Client: This site on a PAS domain-containing protein from Pseudomonadota mixes greasy side chains with charged groups and exposed loop backbone. How can a nanobody cover the nonpolar surface while satisfying the polar groups it shields from water?

The target sequence is: MGEETFHPDTRALLAYGRALAGAPGATPKKGGADQVLERLFVIERTKEGRMPIRTFGQDLVKVFGRDLREHDFARFFLAPDLALMNALIDASAAAGEPAIARVTAETVCGRKLGAEILLTPLKIDATLGNRYLGLFQALGGEHFLGGRNVQFLRLGSLHPPAAKTPKAMRLVVVND

The starting nanobody is: EVQLVESGGGLVQAGGSLRLSCVASGISIVLLEQAWYRQPPGNERDWVATIRLSSTRYADSVKGRFTVSRDNAKNTLYLQMNSLEPEDTATYYCWDFLLVIWGQGTLVTVSS

A model of the two together, with the target as the first chain:
Amino acid sequence: MGEETFHPDTRALLAYGRALAGAPGATPKKGGADQVLERLFVIERTKEGRMPIRTFGQDLVKVFGRDLREHDFARFFLAPDLALMNALIDASAAAGEPAIARVTAETVCGRKLGAEILLTPLKIDATLGNRYLGLFQALGGEHFLGGRNVQFLRLGSLHPPAAKTPKAMRLVVVND
Amino acid sequence: EVQLVESGGGLVQAGGSLRLSCVASGISIVLLEQAWYRQPPGNERDWVATIRLSSTRYADSVKGRFTVSRDNAKNTLYLQMNSLEPEDTATYYCWDFLLVIWGQGTLVTVSS
Repeated sequence: MGEETFHPDTRALLAYGRALAGAPGATPKKGGADQVLERLFVIERTKEGRMPIRTFGQDLVKVFGRDLREHDFARFFLAPDLALMNALIDASAAAGEPAIARVTAETVCGRKLGAEILLTPLKIDATLGNRYLGLFQALGGEHFLGGRNVQFLRLGSLHPPAAKTPKAMRLVVVND
Repeated sequence: EVQLVESGGGLVQAGGSLRLSCVASGISIVLLEQAWYRQPPGNERDWVATIRLSSTRYADSVKGRFTVSRDNAKNTLYLQMNSLEPEDTATYYCWDFLLVIWGQGTLVTVSS
């Protein structure tokens, strides 16, 4: 899947994430949309496999319906999907580059929202832990949630860095 | 080691001005969102100002008197404080969204 099919804000943050890996010229433009910052979050991966959210933008509160500080990002995924998300994050970490998942966000009552999740390693300093910058980008329709909180994220497709794409992820993208 | 280091605090008369600096050392990337907070003696930290890629925001109590700015080439965040009042007395801290860290703080004392 080519990058031009992602939401424009996802593509902008993809460029920024590559700059974190040392790619030249990928600096966020001064006149860029500040609203994307409301959809950012930072997670840390622990040795126990948890992913506490260390900070987050206010738009995530509107989607998930609560203060997300220190909540485990991994808990939004059911076990088969969590295994694939961990593989995606591992591929991102190994490449030092961003990865993207397309998901369906669901409430308990079955309302659904399509979204893109970008994750990129923050390998700035080992003393800051194993952290990732995340973007939650709704693909329209978030008002259809009707004030009900998203409880689950279901994987649709995975888009790892090209150099480390596993065969299973490629089959998911092809069969989507 | 990545650190945020504030400087520029001190004693100033009411009506005076100070410029605070916060240097982000140990990095070479453009940071996305940074903020100033202050902690008055015996009180909790209060939000003062936020700078993003293309916008700034201010607490009502400082709007029109304080200006936040950033020099990305130096990884330095600034807070220009004018028309200082005794209630502006506090330890001022910088915070970075991406790094999720605080500086050590710099004390500003405003005398009557």

Consultant: We can compare each mutant with the baseline, meaning the best design so far. All structures and binding effects here are computed, with none tested experimentally. Numbering is sequential along each chain, not by an antibody scheme, and residues are the nanobody's unless I or you assign them to the target.

Client: Take p.Glu33Tyr in CDR1, where the glutamate only grazes target Leu37. Might this mutant be expected to bind more poorly?

Consultant: No, it is predicted to bind better, and it becomes the baseline. Tyr33 rests against target Leu37 and Glu38 and hydrogen-bonds to the latter, while Leu98 gains contact with target Leu20 and Ile124. Tyrosine probably helps by covering nonpolar surface and replacing a negative charge near an acid with a donor.

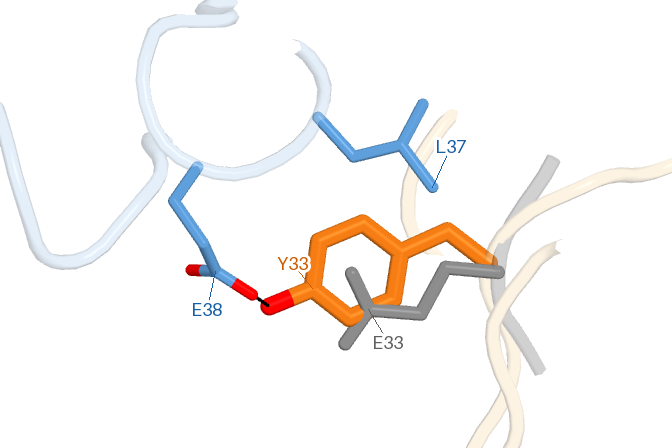
The p.Glu33Tyr site, with the old side chain gray, the new one orange, and target Leu37 and Glu38 blue. Only one of the repeated predictions is pictured each time, with dashes for its possible hydrogen bonds; the discussion ignores those that don't recur across predictions.

Client: Ile29 in CDR1 lies against target Leu20 and Ile124. Gain, loss or no change from p.Ile29Ser?

Consultant: A predicted loss. Serine merely skims target Leu20, Gly25 and Ala26, and Val30 loses its backbone hydrogen bond to target Tyr16. Isoleucine's shape and reach toward target Ile124 seem to matter.

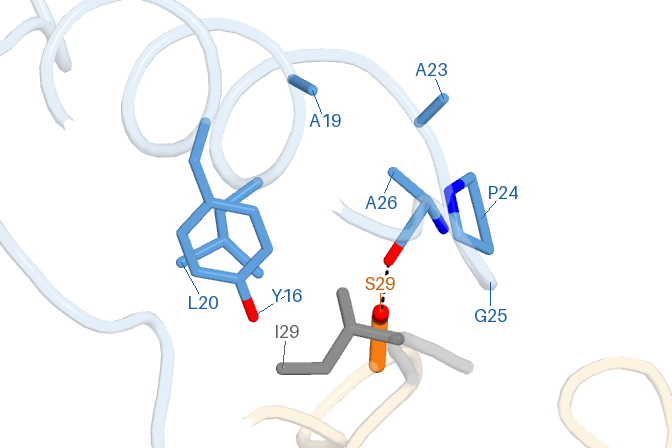
The p.Ile29Ser site with target residues including Leu20, Gly25 and Ala26.

Client: Leu99 in CDR3 contacts target Ile124 and Leu128, and its backbone hydrogen-bonds to target Arg131. Is p.Leu99Met going to bind worse?

Consultant: Yes, far worse by prediction. Methionine keeps the backbone bond and the contact with target Leu128, but both it and Ile27 lose target Ile124. Branched leucine may fill this spot better than a flexible, unbranched chain.

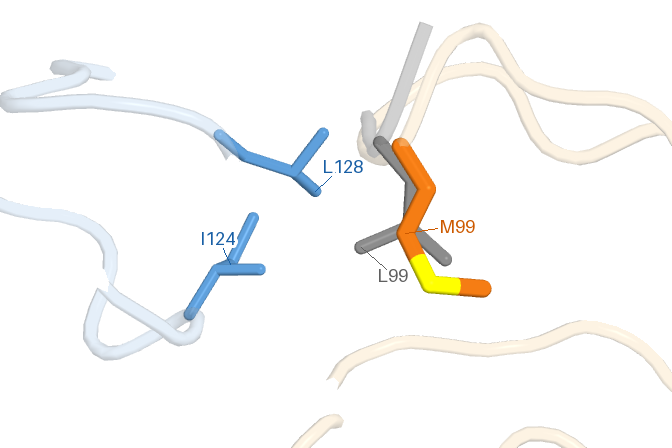
The p.Leu99Met site with target Ile124 and Leu128.

Client: Phe97 in CDR3 sits on target strand residues Leu40, Thr55 and Phe56. Does p.Phe97Ser bring stronger binding than the baseline's?

Consultant: No, predicted binding weakens greatly. The mutant cannot be placed reliably on the target, so its contacts are unknown. Presumably serine is too small and polar to replace the ring.

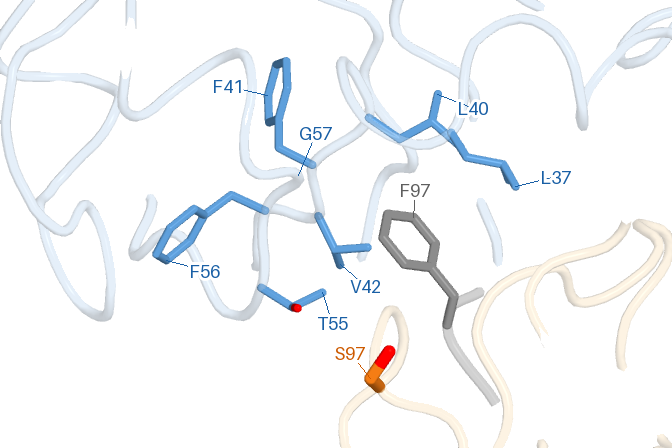
The p.Phe97Ser site with target residues including Leu40, Thr55 and Phe56.

Client: Leu98 nestles among target Leu20, Leu122, Ile124 and Leu133. In what direction, if any, would p.Leu98Glu move binding?

Consultant: Sharply downward, in the prediction. Glutamate hydrogen-bonds to target Tyr16 but gives up that nonpolar packing, and Tyr33 loses its hold on target Glu38. The new bond probably cannot repay the cost of bringing a charge into greasy surroundings.

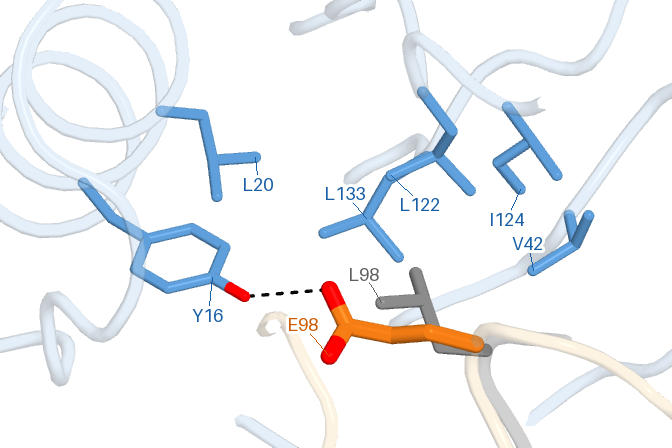
The p.Leu98Glu site with target residues including Tyr16, Leu122 and Leu133.

Client: Now combine p.Ile29Leu and p.Val100Ala. Ile29 touches target Leu20 and Ile124, while Val100 in CDR3 touches target Val42, Arg54 and Thr55. Might this mutant bind more poorly?

Consultant: Yes, poorer binding is expected. Leu29 retains only target Leu20, Ala100 retains only target Thr55, and Leu98 loses target Leu20 and Ile124. Thinner packing may be responsible, but this mutant cannot separate the mutations' effects.

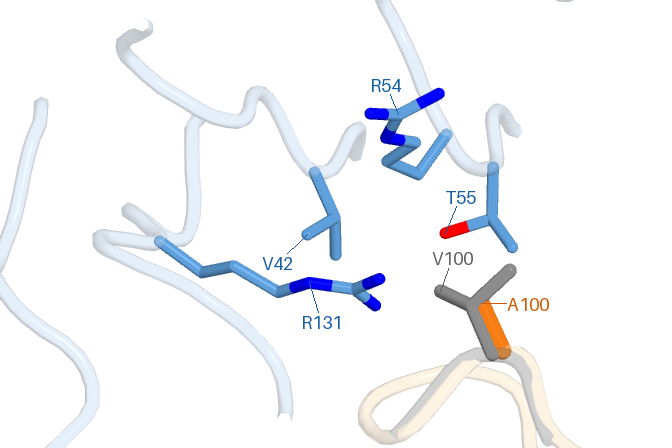
The p.Val100Ala site with target Val42, Arg54, Thr55 and Arg131.

Client: Leu31 in CDR1 just brushes target Tyr16. Gain, loss or no change from p.Leu31Phe?

Consultant: A large computed loss. Phe31 finds no lasting contact, and although some packing appears elsewhere, Ile29 and Leu98 lose target Leu20. Its own contacts do not explain so large a drop; perhaps the ring disturbs the loop's shape.

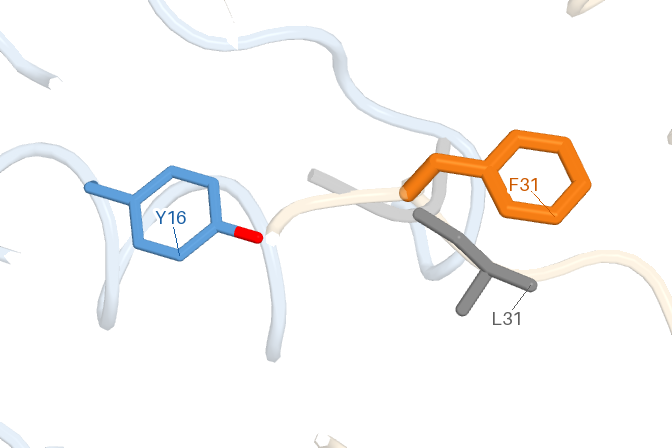
The p.Leu31Phe site with target Tyr16.

Client: Return to Phe97, on target Leu40, Thr55 and Phe56. Is p.Phe97Gln going to bind worse?

Consultant: Yes, it is predicted to be far worse, and no trustworthy bound arrangement emerges. Glutamine is longer than serine yet also fares badly, suggesting that this patch needs a broad nonpolar face.

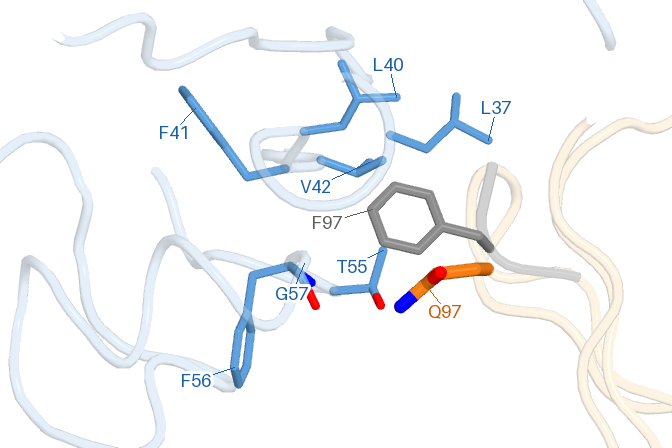
The p.Phe97Gln mutant laid onto the earlier design's pose, with target residues including Leu40, Thr55 and Phe56.

Client: Consider p.Val30Thr with p.Leu32Phe in CDR1. Val30 touches target Thr27 and makes a backbone hydrogen bond to target Tyr16; Leu32 meets target Tyr16, Pro28 and Leu37. Does the pair strengthen binding?

Consultant: Yes, stronger binding is predicted, and both join Tyr33 in the baseline. Thr30 contacts target Gly25 and Thr27, hydrogen-bonding to that glycine's backbone in place of the earlier bond. Phe32 keeps leucine's partners. Elsewhere, Phe97 gains target Phe41, while Ile29 and Leu98 lose target Leu20. The hydroxyl, the larger ring or both could account for the gain.

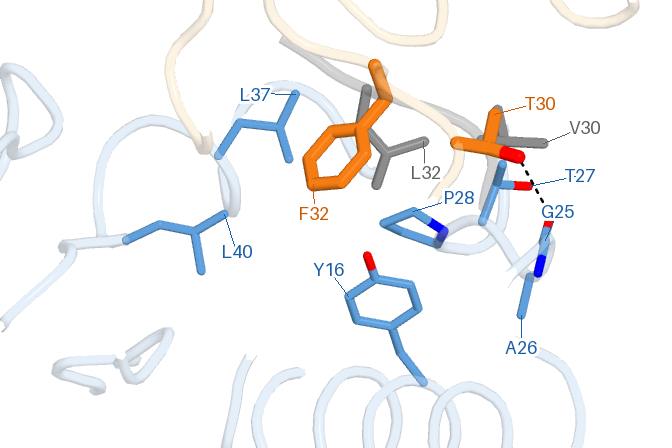
The p.Val30Thr and p.Leu32Phe sites with target residues including Tyr16, Gly25, Thr27, Pro28 and Leu37.

Client: Ser28 in CDR1 hydrogen-bonds to the backbone of target Lys123. Which way, if any, would p.Ser28Thr move binding?

Consultant: Predicted binding stays about level, so the baseline keeps serine. Threonine lacks that bond and only lightly meets target Pro24, Gly25, Lys123 and Ile124. The bond apparently contributes little.

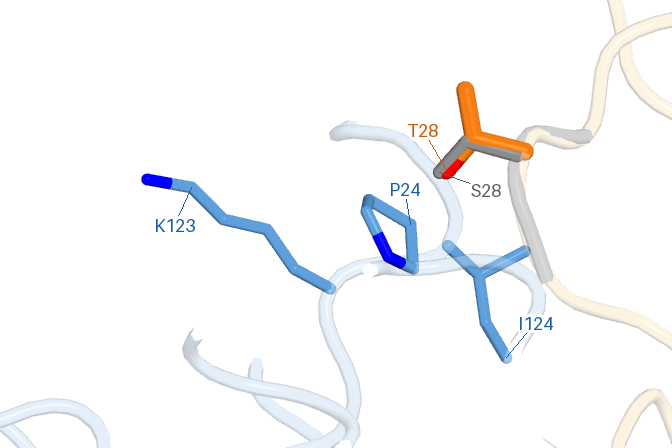
The p.Ser28Thr site with target Pro24, Lys123 and Ile124.

Client: Suppose p.Ser28Leu replaces that same serine while p.Trp95Gly removes a CDR3 ring that grazes target Thr55. Might we expect poorer binding?

Consultant: Yes, much poorer binding is expected, with no dependable placement to inspect. Tryptophan may support CDR3 in a way flexible glycine cannot, but the leucine could also contribute.

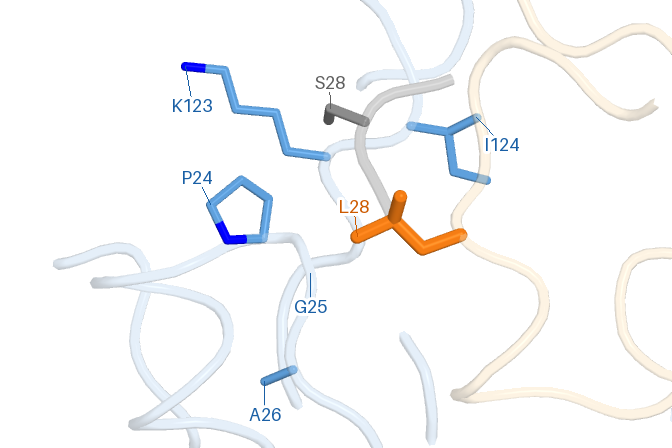
The p.Ser28Leu site, with the mutant laid onto the earlier design's pose and target residues including Pro24, Lys123 and Ile124.

Client: Leu53 in CDR2 lies against target Pro28, Lys30 and Leu37, with a backbone hydrogen bond to target Asp34. Gain, loss or no change from p.Leu53Lys?

Consultant: A large predicted loss. The bound geometry is too uncertain to describe, but a positive charge plausibly suits neither the nonpolar surface nor nearby target Lys30.

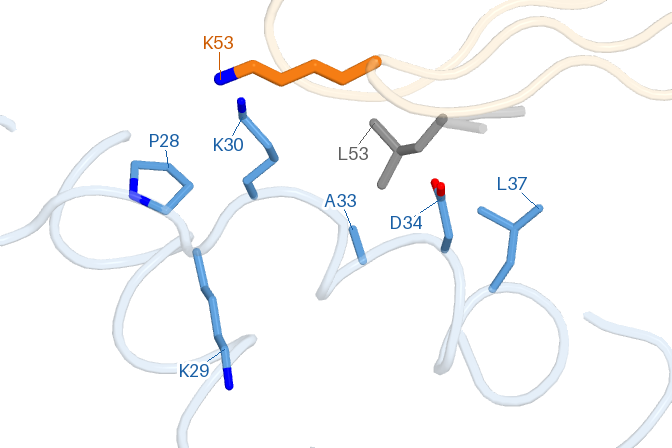
The p.Leu53Lys site with target residues including Pro28, Lys30, Asp34 and Leu37.

Client: What about p.Ser54Asp with p.Phe97Trp? Ser54 in CDR2 hydrogen-bonds to target Asp34 through side chain and backbone, and Phe97 now covers target Leu40, Phe41, Val42, Thr55 and Phe56. Is this mutant going to bind worse?

Consultant: Yes, worse, as modeled. Trp97 keeps those partners and adds a hydrogen bond to target Thr55. Asp54 bonds to the backbone of target Gly32, Ala33 and Asp34, but sits close to that aspartate's negative charge. Tyr33 also loses target Glu38. Repulsion may outweigh the added bonds, though the bulkier ring cannot be ruled out.

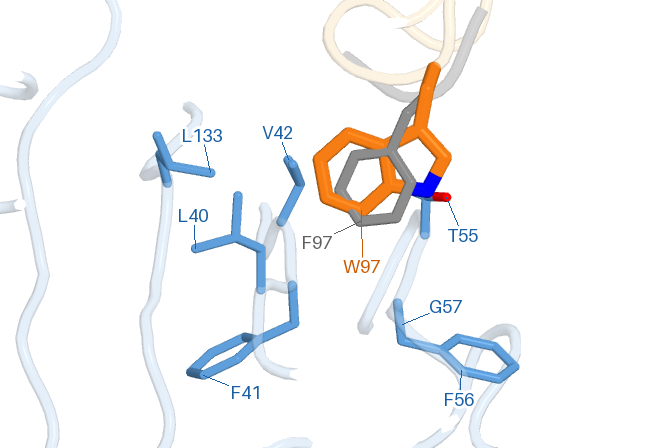
The p.Phe97Trp site with target residues including Leu40, Phe41, Val42, Thr55 and Phe56.

Client: Back at Ser28, bonded to the backbone of target Lys123, does p.Ser28His bring stronger binding?

Consultant: No, predicted binding roughly matches the baseline, which stays unchanged. Histidine makes only glancing contact with target Pro24 and Gly25. As with threonine, the serine's bond looks dispensable.

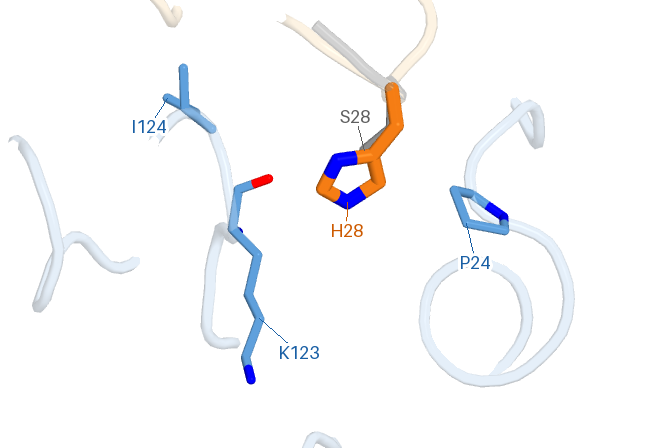
The p.Ser28His site with target Pro24, Lys123 and Ile124.

Client: Tyr33 rests against target Leu37 and Glu38 and hydrogen-bonds to the glutamate. In what direction, if any, would p.Tyr33Ile move binding?

Consultant: Downward, by prediction. Isoleucine keeps target Leu37 but loses target Glu38. Taken with the original glutamate, this suggests that tyrosine's value lies in combining packing with a donor that reaches the acid.

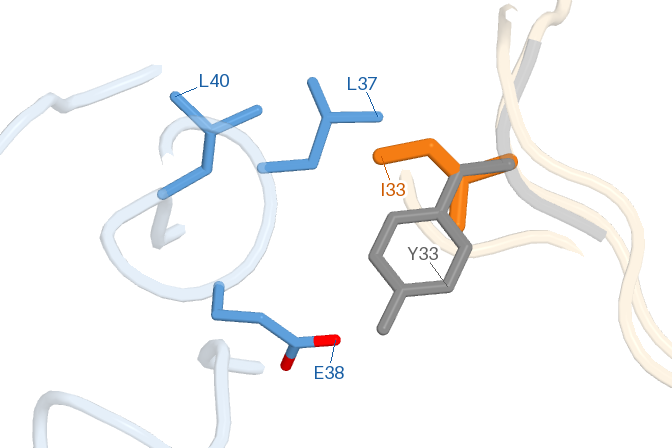
The p.Tyr33Ile site with target Leu37, Glu38 and Leu40.

Client: Val100 currently contacts target Arg54, Thr55 and Arg131. Might p.Val100Ala alone be expected to bind more poorly?

Consultant: No, better binding is predicted, and it enters the baseline. Alanine keeps target Arg54 and Thr55. That threonine also gains packing from Trp95 and a backbone hydrogen bond with Phe97, so a smaller side chain may let CDR3 settle closer. The earlier loss alongside p.Ile29Leu may therefore reflect the leucine, although the baseline differs too.

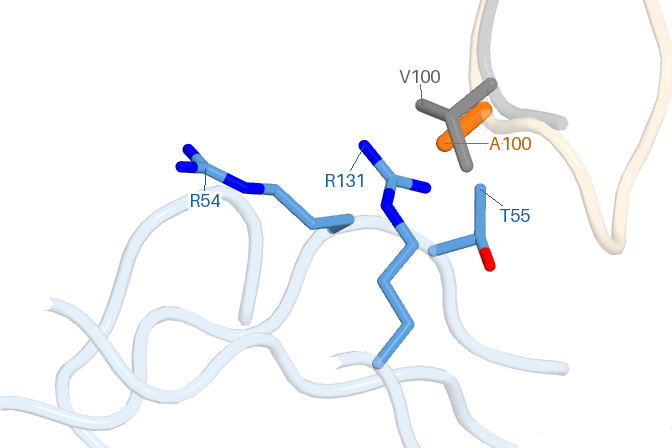
The p.Val100Ala site with target Arg54, Thr55 and Arg131.

Client: Which design comes out best overall?

Consultant: The one carrying p.Val30Thr, p.Leu32Phe, p.Glu33Tyr and p.Val100Ala. It is predicted to bind far better than the start, and its interface is modeled with confidence.

Its sequence is: EVQLVESGGGLVQAGGSLRLSCVASGISITLFYQAWYRQPPGNERDWVATIRLSSTRYADSVKGRFTVSRDNAKNTLYLQMNSLEPEDTATYYCWDFLLAIWGQGTLVTVSS

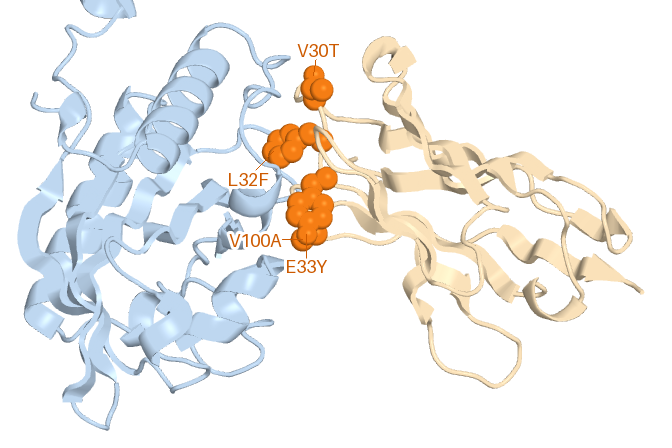
The whole final complex, with the target pale blue, the nanobody pale orange, and side chains that differ from the start as orange spheres.

Client: So what does this target want from a binder?

Consultant: The predictions favor a nonpolar core: Phe97 on the target's strands, Leu98 against target Leu133, Ile29 and Leu99 against target Ile124, and Leu53 on target Pro28 and Leu37. In this setting they prefer a small alanine at position 100.

Around that core, they favor partners for the target's acids. Tyr33 hydrogen-bonds to target Glu38, Arg52 forms a salt bridge with it, and Ser54 and Ser55 bond to target Asp34, though Arg52 and Ser55 are never varied. Thr30 and Phe32 are favored as a pair, while position 28 accepts serine, threonine or histidine.

They argue against polar or charged replacements in the core and, less certainly, against an acid beside target Asp34 or removing Trp95. Even swapping one nonpolar residue for another can be costly, so they favor keeping leucine at positions 31 and 99.